Engineer: An arginine on a loop stands out among the mostly uncharged residues of this site on the DUF3019 domain-containing protein from Bowmanella. We start with a 72-residue minibinder.

Target: MLLLGFATNANQAPAQLLVSPDTCVTINKGRTCYTQVSIEWHLPQTGDYCLFLAGLSEPLACWQNRQQGNWQFEFSSSTSTTLLLKQGNEVLLSQEIQVNWVYESQRRKRNWRLF

Starting binder: QHPSKFSFFPNDPEDRRILKKVLKKDPKYKKAFDEILKKAESAKEFIRLVKESKDFQEMLDEYMKLYEKEHQ

Structure prediction before any mutation:
């Protein structure tokens, strides 16, 4: 696409992919963690961009002729997952949503010893 | 306005149900639960505060006992 005559205001739009929350905490390892995630992105140039979860072929959202955007979605995973903002096949920004847990494996160590 | 840094107990109704039972067992569990969730400003701080709280850790032990009983 030729974008002649469209100037971006790059001095007001630093490249960012902001993710909230960026960490989902569950009780123990292996549980699916659920949270609603809000994202906000900014790029210095107007363009066509799509947001992906790494490993999935379908985008979560796409924007045309934009240099910023936001999106909300339901995150559901037992493992940490990466968000990717792409232009075509090129990854321009990435952020991880971490899955952590608060209950550690003393019960797993005890159960393992009982076997 | 700064976005939230982490989420705990977001939408799993099984965790909520079992947690409600555990929090009723002893007022110290609800006190520790409420104080730490209000105080923590990040997932890292939340996990640290939980590790430092004997009452919260005891609450989690009770949670796991009930969880394991119901999922034999």
């Amino acid at each position: 696409m030729l974008l002649l005559g469209f100037a971006t205001n790059a001095n007001q739009a630093p490249a960012q992919l902001l993710v909230s929350p960026d960490t989902c905490v569950t009780i123990n390892k292996g549980r699916t963690c659920y949270t609603q995630v809000s994202i906000e992105w900014h790029l210095p140039q107007t363009g066509d961009y799509c947001l992906f979860l790494a490993g999935l072929s379908e985008p979560l959202a796409c924007w045309q002729n934009r240099q910023q955007g936001n999106w909300q979605f339901e995150f559901s995973s037992s493992t940490s997952t990466t968000l990717l903002l792409k232009q075509g096949n090129e990854v321009l920004l990435s952020q991880e949503i971490q899955v952590n847990w608060v209950y550690e494996s003393q019960r797993r160590k005890r159960n393992w010893r009982l076997f | 306005q700064h976005p939230s840094k982490f989420s705990f107990f977001p939408n799993d109704p099984e965790d909520r149900r079992i947690l409600k039972k555990v929090l009723k067992k002893d007022p110290k569990y609800k006190k520790a639960f409420d104080e730490i969730l209000k105080k923590a400003e990040s997932a890292k701080e939340f996990i640290r505060l939980v590790k430092e709280s004997k009452d919260f850790q005891e609450m989690l032990d009770e949670y796991m006992k009930l969880y394991e009983k119901e999922h034999q």

How do they meet?

Analyst: Every structure here is computed, and every verdict on binding comes from those models, not from measurement. That arginine, the target's Arg31, forms a salt bridge with binder Asp15. The binder's N-terminal loop pairs backbone to backbone with the target strand carrying Thr23 and Val25, while its third and fourth helices cover the target's Ile27, Val102 and Tyr103.

Engineer: The first step is P3K/S7K/Y67R. In the loop, Pro3 grazes target Ser20, and Ser7 hydrogen-bonds to target Thr23, Val25 and Thr35. In helix 4, Tyr67 rests against target Arg31. What happens?

Analyst: Predicted affinity holds level, so the starting design remains the baseline. Lys7 keeps the backbone pairing, which needs no particular side chain, but loses the bond to Thr35. Lys3 has no steady partner, and Arg67 puts like charges together at no evident net cost.

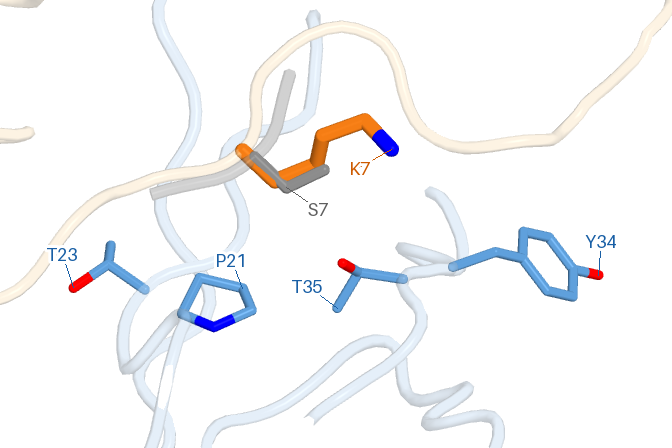
S7K near target Pro21, Thr23, Tyr34 and Thr35, with the old side chain gray, the new one orange and target residues blue. Throughout, dashed lines are the polar contacts of just the one model drawn; the text follows the consensus of the predictions, so the two can differ.

Engineer: What about S4I/D12I in the loop? Ser4 bonds through its backbone to target Ser20, and Asp12 lies against target Tyr34.

Analyst: It performs about the same in silico and is not kept. The isoleucines preserve both contacts, suggesting that neither requires a polar side chain.

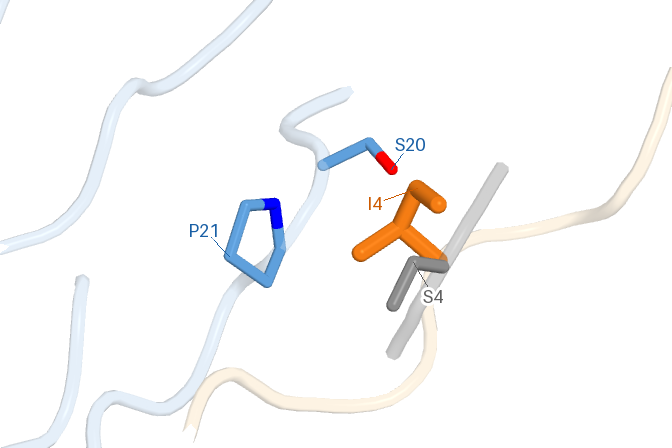
S4I beside target Ser20 and Pro21.

Engineer: Next is F9Y/P10N/D12N, also in the loop. Phe9 contacts target Ile27, Pro10 target Tyr34 and Thr35, and Asp12 that same tyrosine.

Analyst: This is predicted to bind better and becomes the baseline. Tyr9 makes a backbone hydrogen bond with target Val25, Asn10 has no steady contact, and Asn12 brushes target Arg31 and Tyr34. Removing proline may free the loop to extend its pairing, but no single mutation can take the credit.

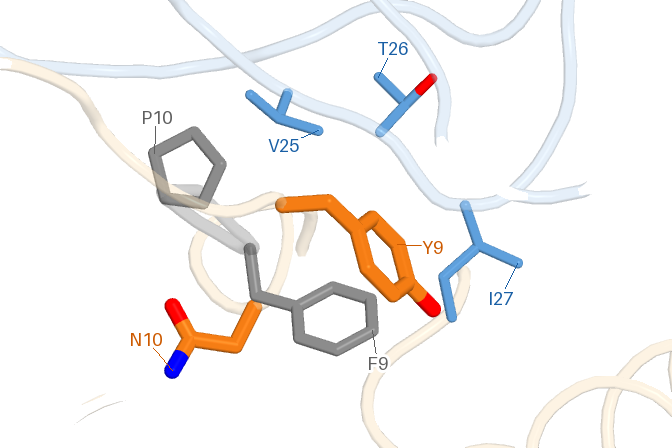
P10N and F9Y near target Val25, Thr26 and Ile27, with the old binder laid onto the new pose.

Engineer: And P3K/D26E/K39R? Pro3 skims target Ser20, while binder Asp26 in a loop and Lys39 in helix 2 have no lasting target contacts.

Analyst: The model finds it about as likely to bind, so the baseline stands. Lys3 also only skims Ser20, and the other two swaps preserve charge without engaging the target.

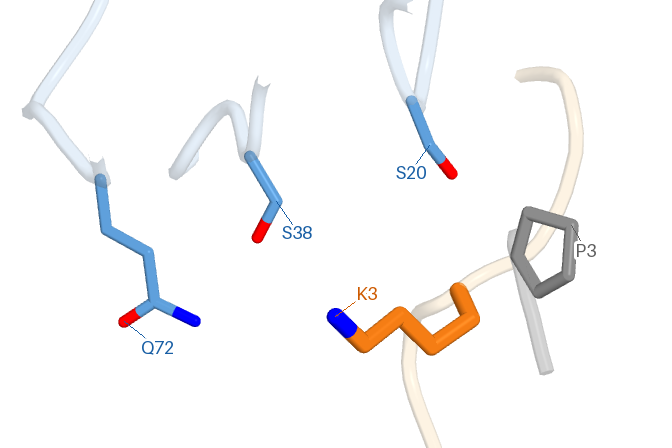
P3K with target Ser20, Ser38 and Gln72.

Engineer: P3K/K54P combines that mutation near target Ser20 with one in helix 4, where Lys54 has no target partner.

Analyst: Predicted binding is essentially unchanged, and neither is adopted. Neither new residue holds on to the target. Proline often disrupts helices, but appears tolerated here.

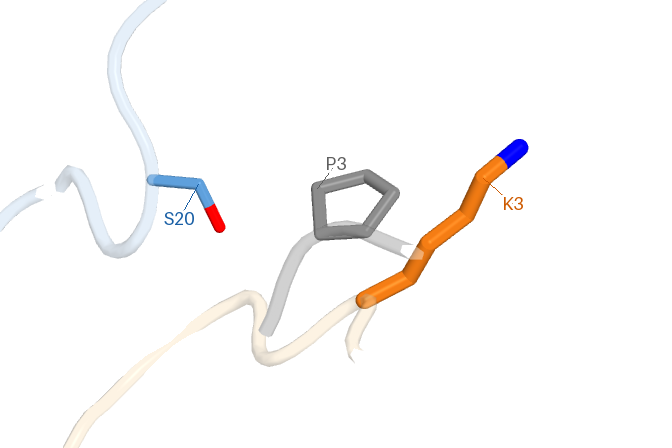
P3K next to target Ser20.

Engineer: Then P3K/Y9L, replacing the proline beside target Ser20 and the tyrosine whose backbone bonds to target Val25?

Analyst: Predicted affinity rises, and both are carried forward. Lys3 has no steady contact, and Leu9 only brushes target Val25, Tyr34 and Thr35. But the pose moves and the strand pairing changes register: binder Phe8 and Asn10 now make the backbone bonds to Val25, and Ser7 makes one to Thr35. Leucine may suit this alignment better than a bulky ring.

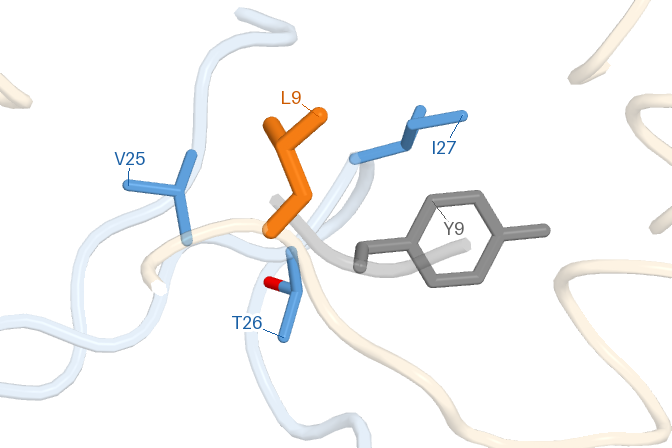
Y9L beside target Val25, Thr26 and Ile27.

Engineer: How about K31R? This is the binder's Lys31, in helix 2, clear of the target.

Analyst: There is no real difference in silico, and lysine stays. Arginine keeps the charge and likewise finds no partner.

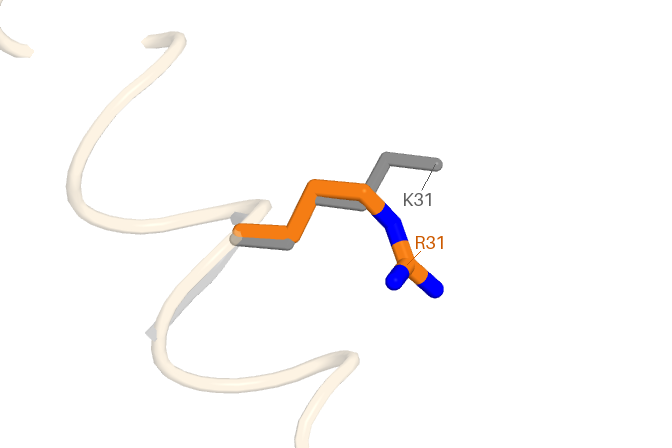
K31R, with no target residue close enough to draw.

Engineer: Consider F8H/Y67H. Phe8 pairs with and packs against target Val25, while Tyr67 lies along target Arg31 and hydrogen-bonds to it.

Analyst: The pair is predicted to destabilize the complex substantially and is dropped. Each histidine barely reaches the old partner, and binder Ser7 loses its bond to target Thr35. A smaller, more polar ring probably covers valine poorly and may fall short of the arginine, though the two effects cannot be separated.

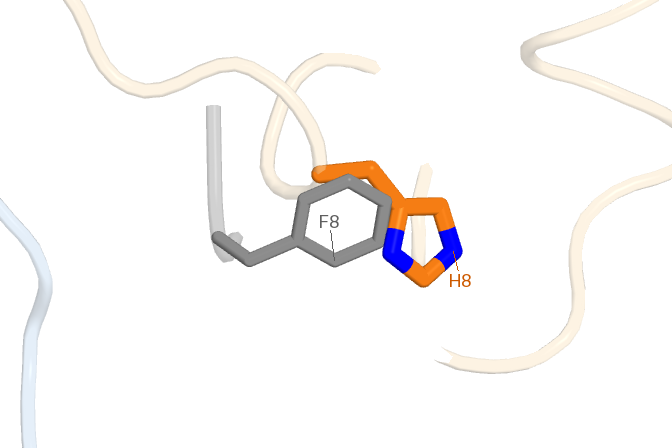
F8H, with the old binder laid onto the new pose and no target residue close enough to draw.

Engineer: Now S7T/N10D/N12V. Ser7 touches target Pro21 and bonds to Thr35. Asn10 bonds to the target backbone at Val25 and Tyr34 and nestles against Thr26 and Cys33. Asn12 bonds to the backbone of target Thr32 and touches Tyr34.

Analyst: It underperforms the baseline in silico and is set aside. In a shifted pose, Thr7 makes only glancing contacts, Asp10 has no steady ones, and Val12 keeps just the packing on Tyr34. Aspartate's side chain cannot donate a hydrogen bond as asparagine's can, which may contribute.

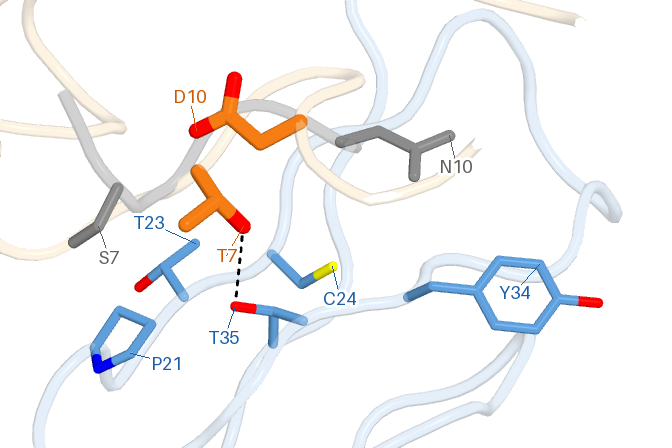
N10D and S7T near target Pro21, Thr23, Cys24, Tyr34 and Thr35, with the old binder laid onto the new pose.

Engineer: What does N10I do alone, given that Asn10 links target Val25 and Tyr34?

Analyst: Predicted affinity falls sharply, so asparagine stays. Ile10 lies against target Ile27 instead, the binder shifts, and its Ser7, Phe8 and Asn11 lose backbone bonds. The small amide probably anchors this register by bonding to the target's backbone, which a hydrocarbon side chain cannot do.

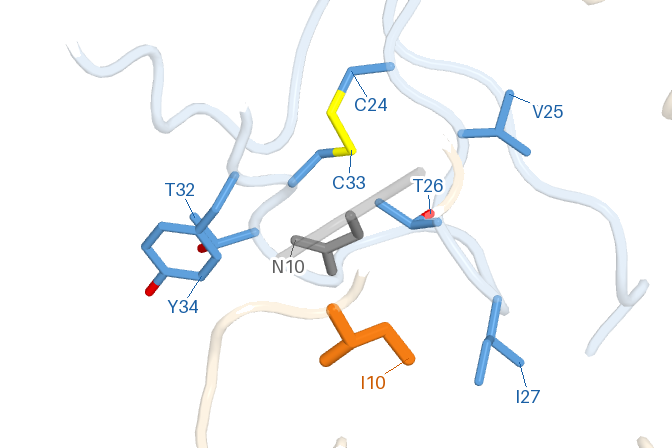
N10I among target Val25, Thr26, Ile27, Cys33 and Tyr34.

Engineer: Take N11P/I47L/V50I. Asn11 pairs its backbone with target Tyr34. In helix 3, Ile47 contacts target Val25 and Asn100, and Val50 contacts Val102.

Analyst: By the model it is less likely to bind, and the baseline holds. The pose changes, with Pro11 moving onto target Ile27. Leu47 retains only Asn100, and Ile50 stays on Val102. Proline lacks a backbone NH and could interrupt the pairing, although the helix mutations may share the blame.

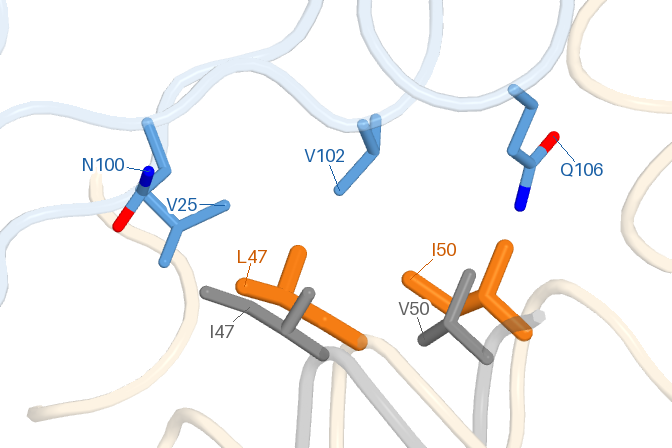
I47L and V50I near target Val25, Asn100, Val102 and Gln106.

Engineer: And F46Q? Phe46, in helix 3, only lightly touches target Val25 and Val102.

Analyst: It is predicted to bind far worse and is discarded. Gln46 has no stable contact, the binder repositions, and its Ser7 and Phe8 lose backbone bonds. The ring may support the binder's hydrophobic core, and so the loop's placement, more than its light contacts suggest.

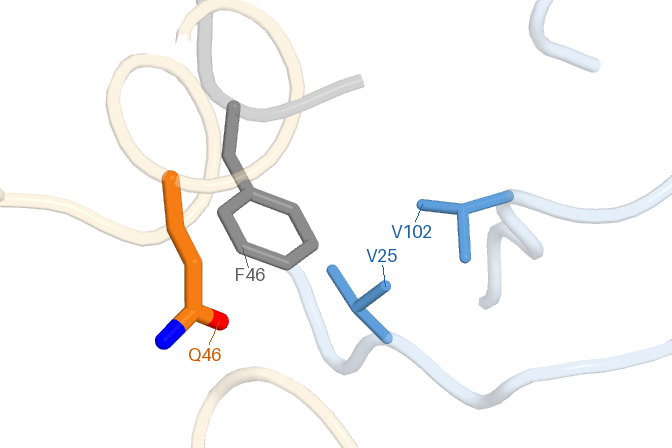
F46Q opposite target Val25 and Val102.

Engineer: I36T changes a helix 2 residue with no steady target contact. What comes of it?

Analyst: It is predicted to stabilize the complex, making this the new baseline. Thr36 does not engage the target either, so the contacts leave the gain unexplained. An effect on the binder's own packing is possible.

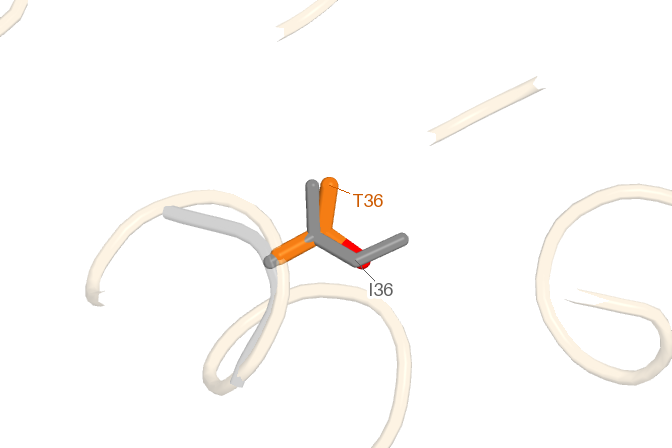
I36T, with no target residue near enough to show.

Engineer: L9Y restores tyrosine where Leu9 brushes target Val25, Tyr34 and Thr35.

Analyst: The model makes binding much less likely, so leucine remains. The pose reverts toward the earlier register, with Tyr9 bonding to Val25 in place of binder Phe8 and Asn10. This single mutation supports crediting leucine for the earlier P3K/Y9L gain, apparently through the alignment it allows.

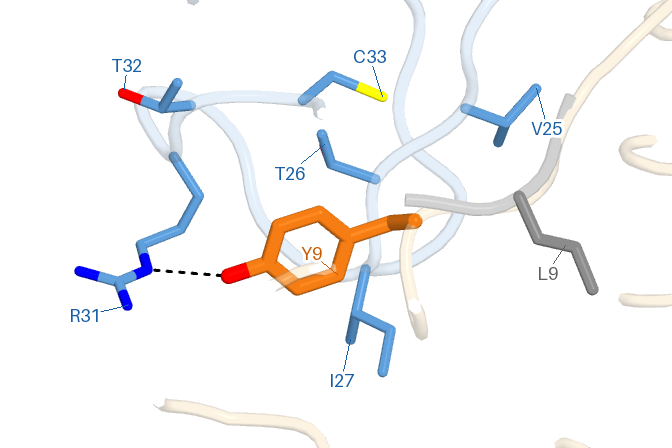
L9Y near target Val25, Thr26, Ile27, Arg31, Thr32 and Cys33.

Engineer: What about L19R, in helix 1? Leu19 just reaches target Ile27.

Analyst: Predicted affinity falls, and it is not kept. Arg19 has no steady partner, and binder Asn12 loses its bond to target Thr32. A charge may be unwelcome at this hydrophobic edge.

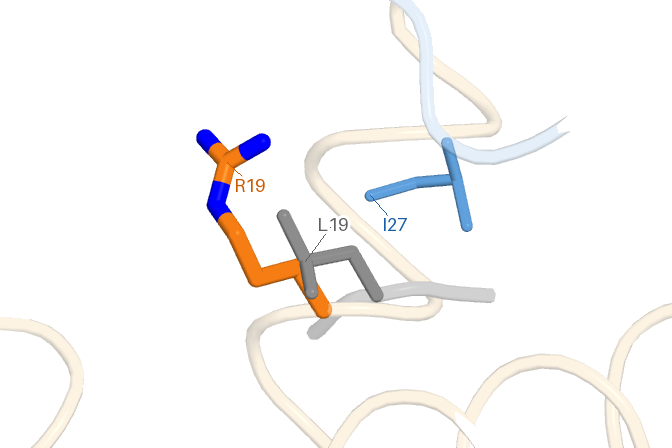
L19R beside target Ile27.

Engineer: Then S4H/L9Y/L23M. Leu9 grazes target Val25, Tyr34 and Thr35, while binder Ser4 in the loop and Leu23 in helix 1 make no lasting target contact.

Analyst: It underperforms badly in silico, leaving the baseline in place. His4 and Met23 find no partners, and Tyr9 hardly touches Val25. The pose shifts, and binder Ser7 takes over from Phe8 in pairing with that valine. Tyrosine alone could account for this.

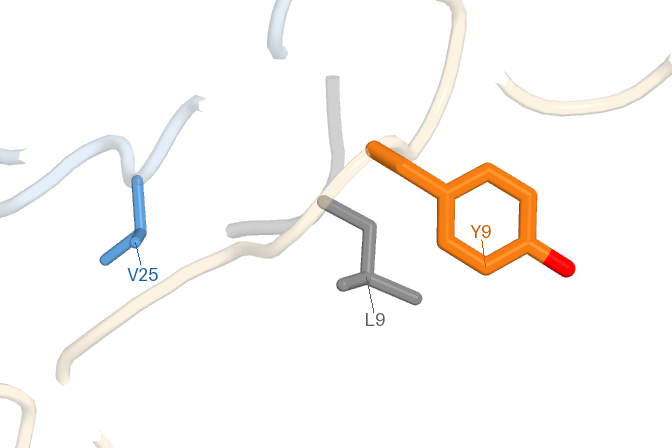
L9Y next to target Val25.

Engineer: How does S7N/N10P/K69E fare? Ser7 contacts target Pro21 and Thr35, Asn10 links target Val25 and Tyr34, and Lys69 in helix 4 has no target partner.

Analyst: It is predicted to destabilize the complex greatly and is dropped. Asn7 and Glu69 have no steady contacts, and Pro10 merely grazes target Ile27. As the binder shifts, its Phe8 and Asn11 lose their pairing and its Glu14 loses a salt bridge to target Arg31. Proline cannot donate asparagine's hydrogen bonds, a plausible cause that this combination does not isolate.

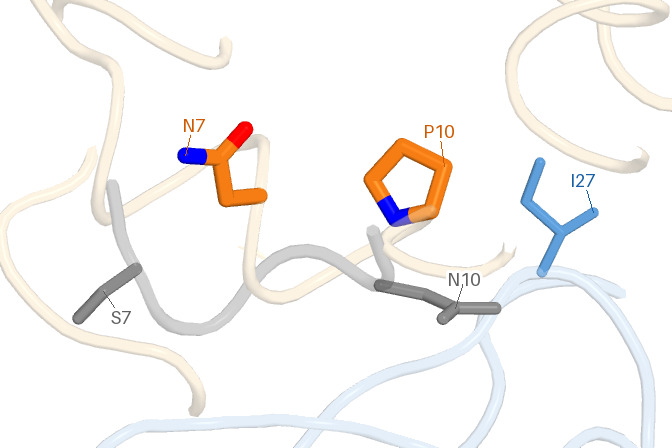
N10P and S7N near target Ile27, with the old binder laid onto the new pose.

Engineer: And L9Y/K54P? Leu9 lightly touches target Val25, Tyr34 and Thr35, and Lys54 has no target contact.

Analyst: It is predicted to bind worse, so the baseline stays. Pro54 has no partner and Tyr9 only brushes Val25. Binder Ser7 pairs with target Thr23 and Val25, while Phe8 and Asn10 let go, again suggesting that tyrosine favors the earlier register.

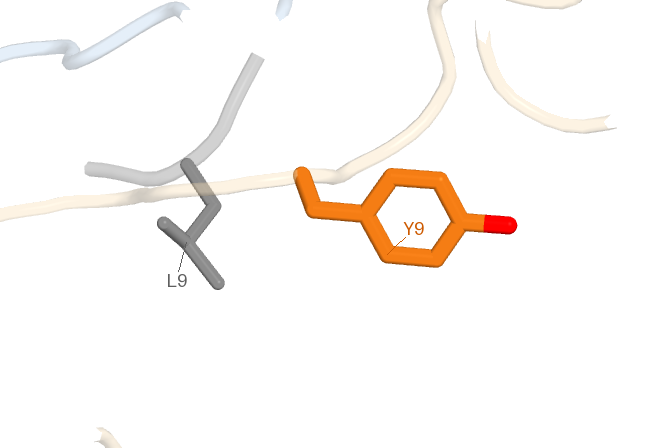
L9Y, with the old binder laid onto the new pose and no target residue close enough to draw.

Engineer: Which design comes out best overall?

Analyst: The one carrying P3K/F9L/P10N/D12N/I36T. It is predicted to bind far better than the starting design, with a confidently modelled interface.

Final binder: QHKSKFSFLNNNPEDRRILKKVLKKDPKYKKAFDETLKKAESAKEFIRLVKESKDFQEMLDEYMKLYEKEHQ

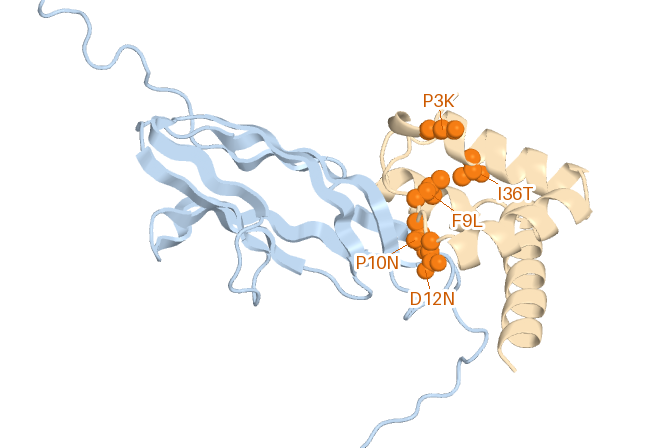
The whole final complex, with the target pale blue, the binder pale orange and side chains that differ from the start as orange spheres.

Engineer: So what does this target want from a binder?

Analyst: The predictions favor a loop whose backbone pairs with target Val25 through Phe8 and Asn10, with Tyr34 through Asn11, and with Thr35 through Ser7. They prefer asparagine at binder position 10 and leucine at 9, while Asn12 adds a bond to target Thr32.

On the binder's helices, the favored design places hydrophobic Phe46, Ile47, Val50, Leu60, Tyr63 and Met64 over the target's Val25, Ile27, Val102 and Tyr103. Acidic Glu14 and Asp15, together with Tyr67, meet target Arg31. Thr36 is favored for reasons the contacts do not show.

The models argue against tyrosine at binder position 9 in this register, isoleucine at 10, glutamine at 46 and arginine at 19. With less certainty, since they appear only in combinations, they also disfavor aspartate at 10, proline at 10 or 11, and histidines at 8 and 67.